# Designing an antibody Fv against a PIN family toxin

The target is the PIN family toxin component of a toxin-antitoxin system from a Myxococcales bacterium, possibly one domain of the full protein.

Target sequence: MRVVVDTNVVVSALLRPGSVPARALDLLLERGALFLYDTRIVAEYRSVLARPKFRPIDPARRERLLDELLAAPPIAHVPAWPGPLLDPDDRMFVEVALASHADAVITGNLRDYPSDLGFEVLPPATLLARLESSR

Starting antibody Fv: VH: EVKLEESGAELVRPGASVTLSCAASGYTFTKSDMHWVKQPPVGGLEWIGTLFIYYGKAAYNQNFKGRATLTADKSSSTAYMELRSLTSEDSAVYYCTRDDKRDRTNFSYNYLAYWGQGTSVTVSS VL: DIQMTQSPSSLSASLGGKVTITCQSSQDSDTLAGWYQHKPGKGPRLLIHYDVLLEPDIPSRFSGSGSGRDYSFSISNLEPEDTATYYCLQRSEDVRTFGAGTKLELK

Co-folded model of the target and the binder:
Amino acid sequence: MRVVVDTNVVVSALLRPGSVPARALDLLLERGALFLYDTRIVAEYRSVLARPKFRPIDPARRERLLDELLAAPPIAHVPAWPGPLLDPDDRMFVEVALASHADAVITGNLRDYPSDLGFEVLPPATLLARLESSR
Amino acid sequence: EVKLEESGAELVRPGASVTLSCAASGYTFTKSDMHWVKQPPVGGLEWIGTLFIYYGKAAYNQNFKGRATLTADKSSSTAYMELRSLTSEDSAVYYCTRDDKRDRTNFSYNYLAYWGQGTSVTVSS
Amino acid sequence: DIQMTQSPSSLSASLGGKVTITCQSSQDSDTLAGWYQHKPGKGPRLLIHYDVLLEPDIPSRFSGSGSGRDYSFSISNLEPEDTATYYCLQRSEDVRTFGAGTKLELK
Repeated sequence: MRVVVDTNVVVSALLRPGSVPARALDLLLERGALFLYDTRIVAEYRSVLARPKFRPIDPARRERLLDELLAAPPIAHVPAWPGPLLDPDDRMFVEVALASHADAVITGNLRDYPSDLGFEVLPPATLLARLESSR
Repeated sequence: EVKLEESGAELVRPGASVTLSCAASGYTFTKSDMHWVKQPPVGGLEWIGTLFIYYGKAAYNQNFKGRATLTADKSSSTAYMELRSLTSEDSAVYYCTRDDKRDRTNFSYNYLAYWGQGTSVTVSS
Repeated sequence: DIQMTQSPSSLSASLGGKVTITCQSSQDSDTLAGWYQHKPGKGPRLLIHYDVLLEPDIPSRFSGSGSGRDYSFSISNLEPEDTATYYCLQRSEDVRTFGAGTKLELK
């Protein structure tokens, strides 16, 4: 499965081990999912996770998860996508998903993403249920 | 300085309809969703529904589906809830509330950070 | 729809003490829990988001935790202003469900 992971899923998974976001990412990793990203996405992950309010996140867990999510090379050629978005910061996730032919974008903000672009927009609980049922 | 100003108290008869309004200011109206919450005189808070303002779609609590309609006027930054076929059990304070989607760490948990003052609806014969 | 079982329904506690309120969800949730305080005549107030993070200006005597589908909320060093009704909130897809609430009274 080829996925782009929204920052809010990474943060939630790190804040609470054993949460639905954490279990969904763990199961994707167990199943050998390909995590798709570009340099903008990794910069956002690191910038957000450095914020003082996320100080409770275990630094060792953070670095292990990031090493796994960023194991593949970043997507180098990501064309601009000009469509309307509720949150301009979501644009890079859409653009990478299109450029890399992702199966899905994993996000807790599914209603903030456009539909009908050739990838699914999946919240972590829906993803987890599908992965568990297809075992 | 987010402000949600709700319409005034309503006294209505059973079987009637009421439309409540929620005028928003201090933020870009379409960047957040608007939620409606019931506080009955006895019992706890009950989520009624969410209007996804940017896309113009709504989701409803099953208990209110078919009786509630959520809409908005983007030009006036005002959200509306119509509640139909009122009974005495609909007597309550109704809140509009805005979620907090200001940063990417908000997992769309609908953390309801900004609340109107509430609109009292009294249904009596 | 996701169901939230909140307990206890009411508490009576002493100043300076500690109370713990729990919620259990009937299914996996897309969200980490939020905890709200509601006093008569005012709109509810968000205290905790992401299960564990305090909102700005909320005293550190408030805390939250969670494991699986079980969520807890505690107030230590109870003060008279803590008299209120407390609610958890969870979401699955588009559906939001509050717990039934816990009325806290200080002796």

The binding site spans helices and loops. It combines basic residues (R16, R23, R51, K53, R111), acidic ones (D6, E44, D87, D89, D90, D112) and nonpolar surfaces around L15, L86 and P123.

All structures and binding effects described here are computed, not measured. Residues are numbered sequentially along each chain, without an antibody numbering scheme. Each mutant is compared with the parent sequence, meaning the best design so far.

## Loops of both chains around the site

Problem: Does light-chain S29N compromise predicted binding relative to the parent sequence?

Solution: No, it is predicted to match it, and the parent stays. In CDR-L1, serine and asparagine both only graze target V20 and A125. Exchanging small polar residues probably matters little at such a peripheral position.

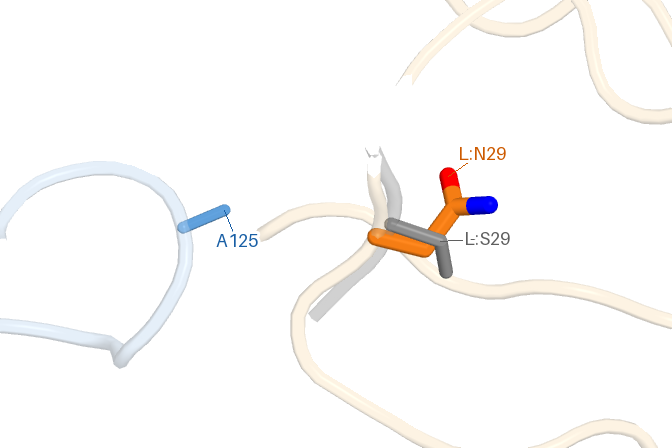
Light-chain S29N beside target A125, with the old side chain gray, the new one orange and target residues blue. Dashes in these pictures mark polar contacts in a single prediction; the text counts only contacts that most of the models share.

Problem: What is heavy-chain S108L + light-chain D28W likely to do to binding?

Solution: It is predicted to diminish it, so neither swap is kept. In CDR-H3, S108 rests against target N109, whereas leucine meets G108 and hydrogen-bonds to N109 through its backbone. In CDR-L1, tryptophan keeps the aspartate's contact with target V20 and ends its close approach to the like-charged E132, but touches R23 without the former salt bridge. Losing that bridge may be the cost, though neither swap is tested alone.

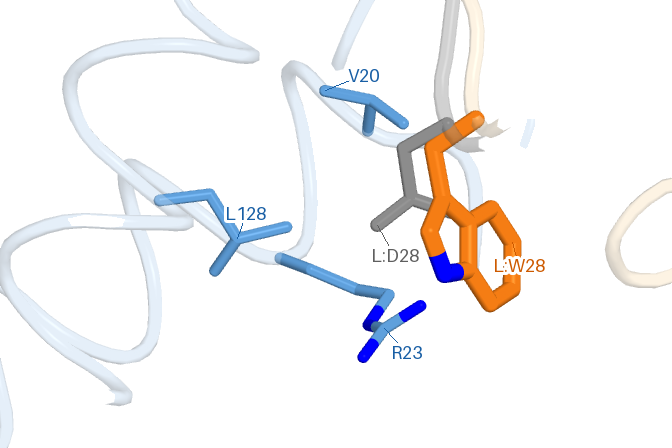
Light-chain D28W with target V20, R23 and L128.

Problem: Can heavy-chain Y55H + light-chain D51I be regarded as beneficial for engaging the target?

Solution: No, it is predicted to be detrimental, and the parent stays. In CDR-H2, Y55 lies against target R111 and D112, while the smaller histidine only brushes R111. In CDR-L2, isoleucine still touches target R16 but cannot form the aspartate's salt bridge. Either loss could account for the decline.

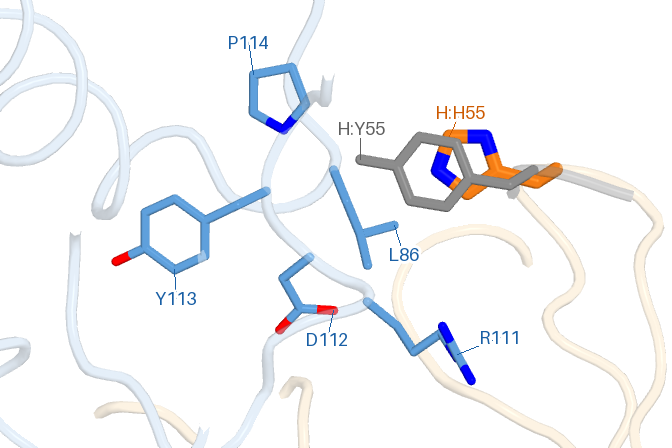
Heavy-chain Y55H with target L86, R111, D112, Y113 and P114.

Problem: Does heavy-chain F52Y compromise predicted binding?

Solution: No, it is a predicted improvement, and this mutant becomes the parent. Both rings lie against target R111 from CDR-H2. The added hydroxyl may suit these polar surroundings, but no new hydrogen bond appears, and heavy-chain D33 now sits near the like-charged target D112. The contacts leave the gain unexplained.

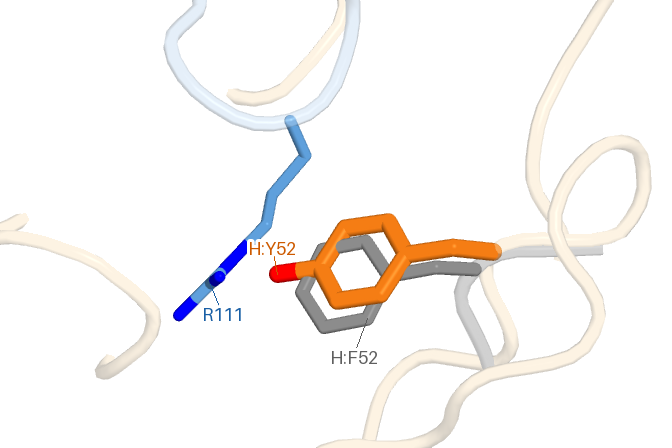
Heavy-chain F52Y beside target R111.

Problem: What is heavy-chain F107Y likely to do to binding?

Solution: Likely nothing, by the prediction, so F107 stays. This CDR-H3 phenylalanine contacts target N8, whereas tyrosine contacts T7, V48 and R51. The site appears to accommodate either ring, with different neighbors.

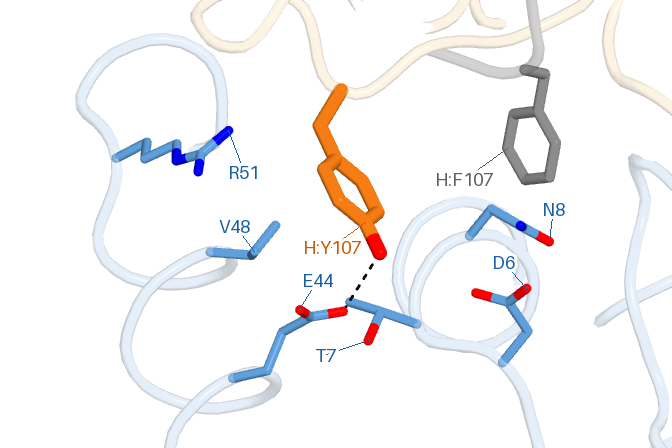
Heavy-chain F107Y, with the old binder laid onto the new pose, among target D6, T7, N8, E44, V48 and R51.

Problem: Can light-chain T31S be regarded as beneficial?

Solution: No, it is predicted to be inconsequential and is not kept. The CDR-L1 threonine skims target G108, and serine has no lasting contact, so the missing methyl probably contributes little. Elsewhere, heavy-chain R102 gains a salt bridge to target D87 while heavy-chain R104 loses one to E44.

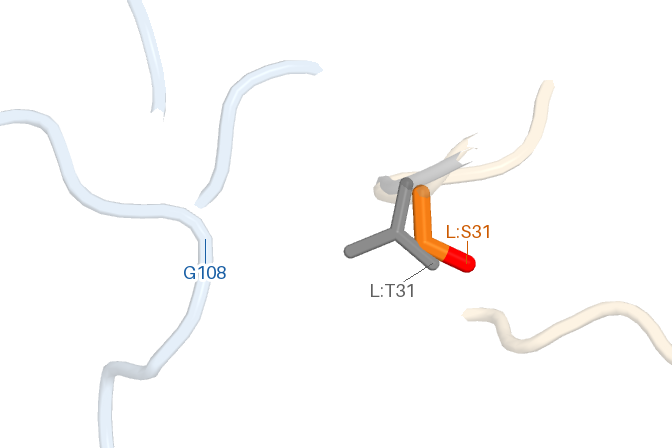
Light-chain T31S near target G108.

Problem: Does light-chain V52I compromise predicted binding?

Solution: No, it is predicted to improve it, and I52 joins Y52 of the heavy chain in the parent. In CDR-L2, valine hardly reaches target L15, while the longer isoleucine settles against R16. Arginine's hydrocarbon stem can support a nonpolar neighbor, which may outweigh the loss of a backbone hydrogen bond from light-chain G68 to R16.

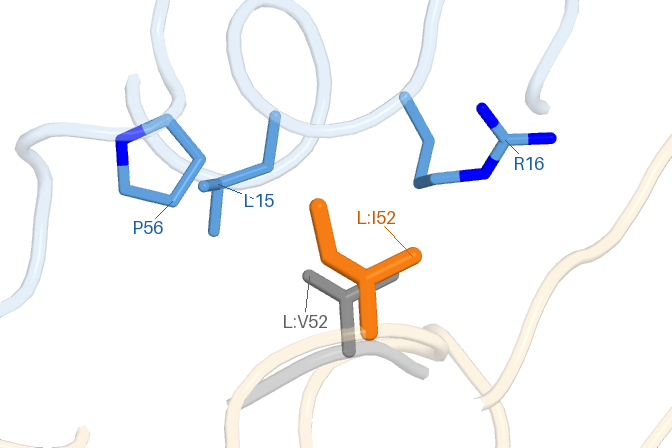
Light-chain V52I with target L15, R16 and P56.

## The CDR3 loops near target R51, K53 and A125

Problem: What is heavy-chain N106D + light-chain S92Y likely to do to binding?

Solution: The prediction shows no real change, and the parent stays. Heavy-chain position 106 goes from glancing contact with target K53 to a salt bridge. Light-chain position 92, previously without a stable partner, now reaches target A125. Both contacts look chemically sensible, yet together they bring no predicted benefit.

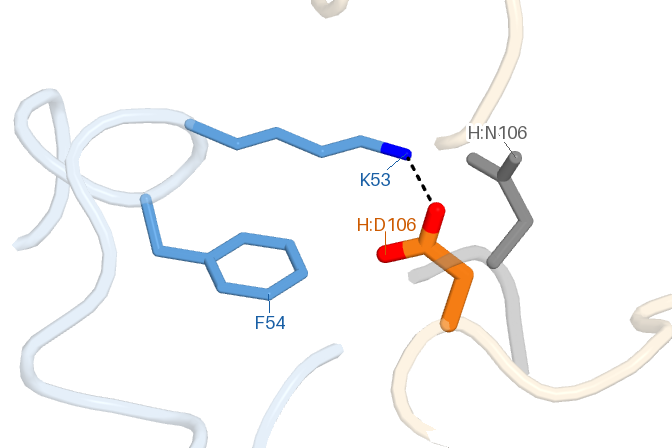
Heavy-chain N106D with target K53 and F54.

Problem: Can heavy-chain R104Q + T105E be regarded as beneficial?

Solution: No, it is predicted to be inconsequential, so neither swap is carried forward. R104 forms salt bridges with target E44, D87 and D89 and a backbone hydrogen bond to R51, while glutamine only grazes R51. At position 105, a faint contact with target R51 gives way to a backbone hydrogen bond to K53. The contacts do not explain why losing the bridges costs so little. The glutamate may compensate, or the bridges may be worth less than they appear.

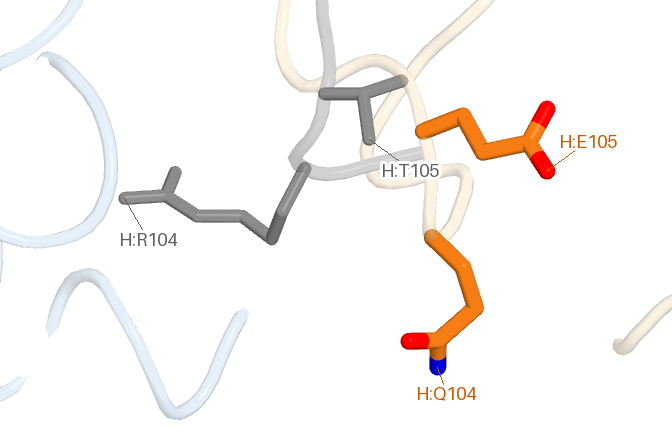
Heavy-chain R104Q + T105E, with the old binder laid onto the new pose and no target residue close enough to be drawn.

## Light-chain CDR-L1 and CDR-L3

Problem: Does light-chain D28G + L32W compromise predicted binding?

Solution: Yes, it is predicted to compromise it severely, and the parent stays. Glycine gives up the salt bridge to target R23 and most of the contact with V20. Leucine fits against target S12 and R16, whereas tryptophan lies against R16 and S19. Light-chain D30 and I52 also lose contact with target P123 and R16, respectively. The bulky ring may displace its neighbors, but its effect cannot be separated from the glycine's.

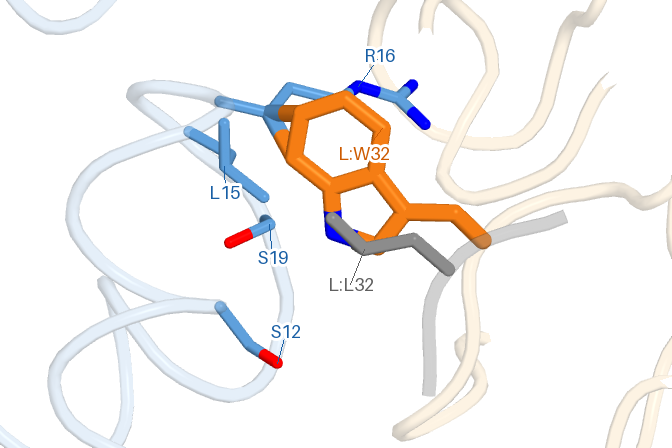
Light-chain L32W with target S12, L15, R16 and S19.

Problem: What is light-chain L32K likely to do to binding?

Solution: It is predicted to diminish it greatly, so L32 stays. Lysine gives up leucine's fit against target S12 and R16 and brings a positive charge close to that arginine. Light-chain D30, D51 and L53 lose close contact with target P123, R16 and L15, respectively. Charge repulsion is a plausible cause, and both replacements at position 32 are consistent with a preference for a medium-sized nonpolar residue.

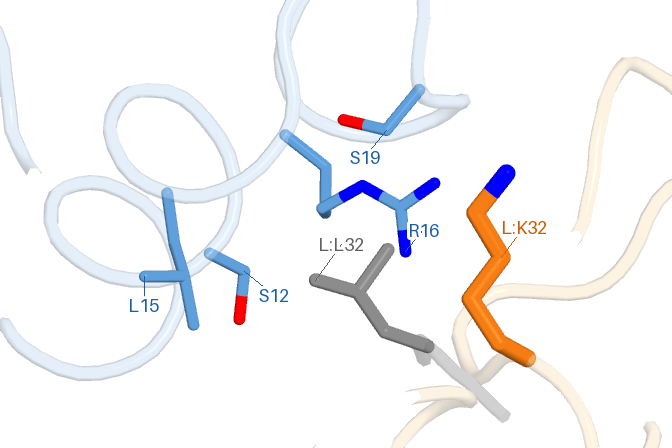
Light-chain L32K with target S12, L15, R16 and S19.

Problem: Can light-chain D94W be regarded as beneficial?

Solution: No, it is predicted to be highly detrimental and is dropped. The CDR-L3 aspartate forms a salt bridge with target R111, while tryptophan leans on L110 and R111 without pairing the charge. Heavy-chain Y55 also loses its hydrogen bond to the target D112 backbone, and light-chain I52 leaves R16. Added nonpolar surface appears to be a poor substitute for the acid here.

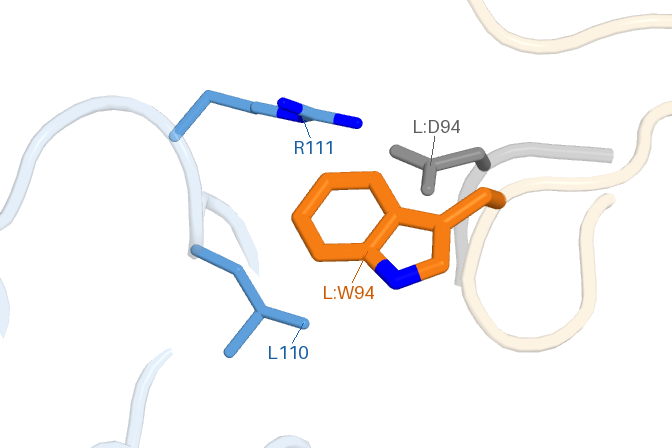
Light-chain D94W with target L110 and R111.

Problem: Does light-chain D30H compromise predicted binding?

Solution: Yes, the predicted loss is large, and D30 stays. Both residues touch target P123, but only aspartate hydrogen-bonds to the A125 backbone. Light-chain R91 also loses its bond to the target G108 backbone. A short carboxylate probably suits the backbone NH at the start of this helix better than a histidine ring does.

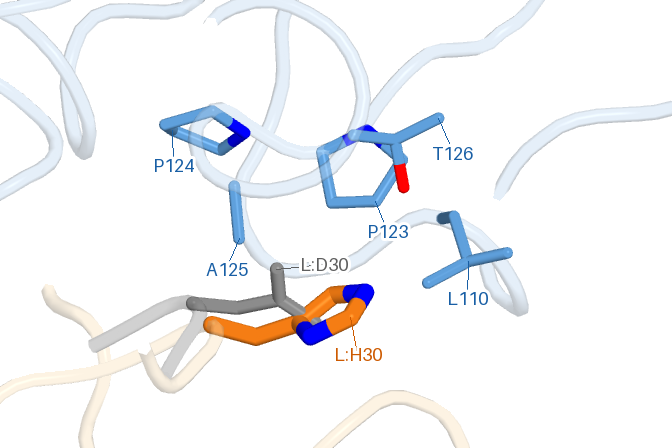
Light-chain D30H with target L110, P123, P124, A125 and T126.

## Heavy-chain CDR-H3 near target N109 and D112

Problem: What is heavy-chain D100N + Y109R likely to do to binding?

Solution: It is predicted to enhance it, and both swaps enter the parent. Neither residue at position 100 holds a target contact. At position 109, arginine keeps tyrosine's contact with target N109, adds a backbone hydrogen bond to it, and forms a salt bridge with D112. Heavy-chain Y55 also gains contact with target Y113 and P114, although heavy-chain K57 approaches the like-charged R111. The new bridge is a plausible source of the gain, but removing the charge at position 100 may contribute too.

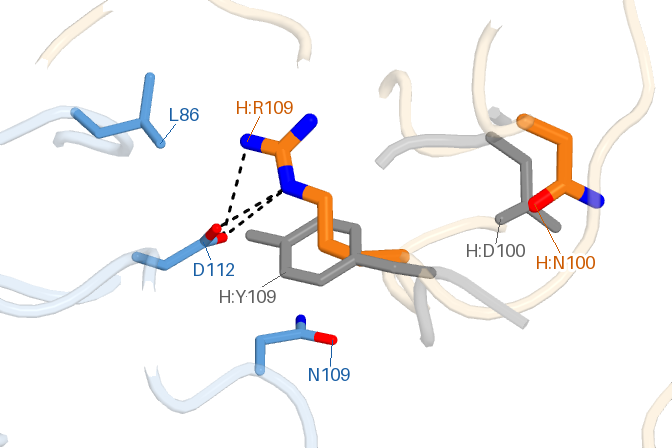
Heavy-chain D100N + Y109R with target L86, N109 and D112.

## The resulting complex

The best design carries heavy-chain F52Y + D100N + Y109R and light-chain V52I. It is predicted to bind far better than the starting Fv, and its interface is modelled with confidence.

Final sequence: VH: EVKLEESGAELVRPGASVTLSCAASGYTFTKSDMHWVKQPPVGGLEWIGTLYIYYGKAAYNQNFKGRATLTADKSSSTAYMELRSLTSEDSAVYYCTRDNKRDRTNFSRNYLAYWGQGTSVTVSS VL: DIQMTQSPSSLSASLGGKVTITCQSSQDSDTLAGWYQHKPGKGPRLLIHYDILLEPDIPSRFSGSGSGRDYSFSISNLEPEDTATYYCLQRSEDVRTFGAGTKLELK

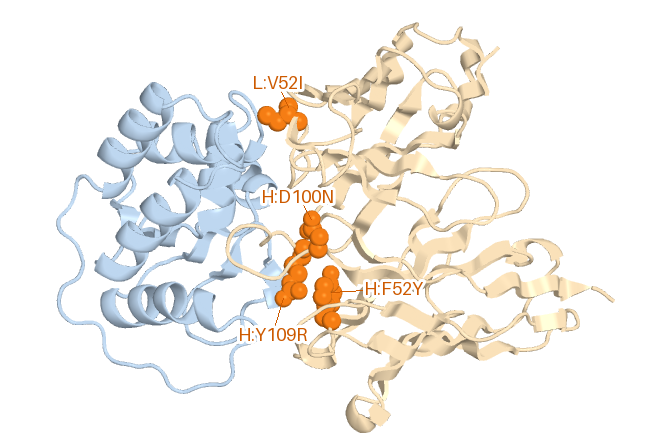
The whole final complex, with the target pale blue, the binder pale orange and side chains that differ from the start as orange spheres.

## What this target wants from a binder

The predictions favor nonpolar light-chain residues around target R16, specifically leucine at 32 and isoleucine at 52. They also favor light-chain aspartates at 30, for the target A125 backbone, and at 94, for R111. Light-chain D28 and D51, which pair with target R23 and R16, look worth keeping, though they are only replaced alongside other swaps.

On the heavy chain, the predictions favor tyrosine at 52 against target R111. With the same caution about paired swaps, they support tyrosine at 55 and arginine at 109 near target D112, together with asparagine at 100.

Light-chain positions 29 and 31 and heavy-chain position 107 tolerate the conservative swaps tried, and even heavy-chain R104 can be replaced in combination with T105E. The predictions argue against a positive charge at light-chain position 32, and against trading the light chain's target-bound aspartates for bulky rings or nonpolar side chains.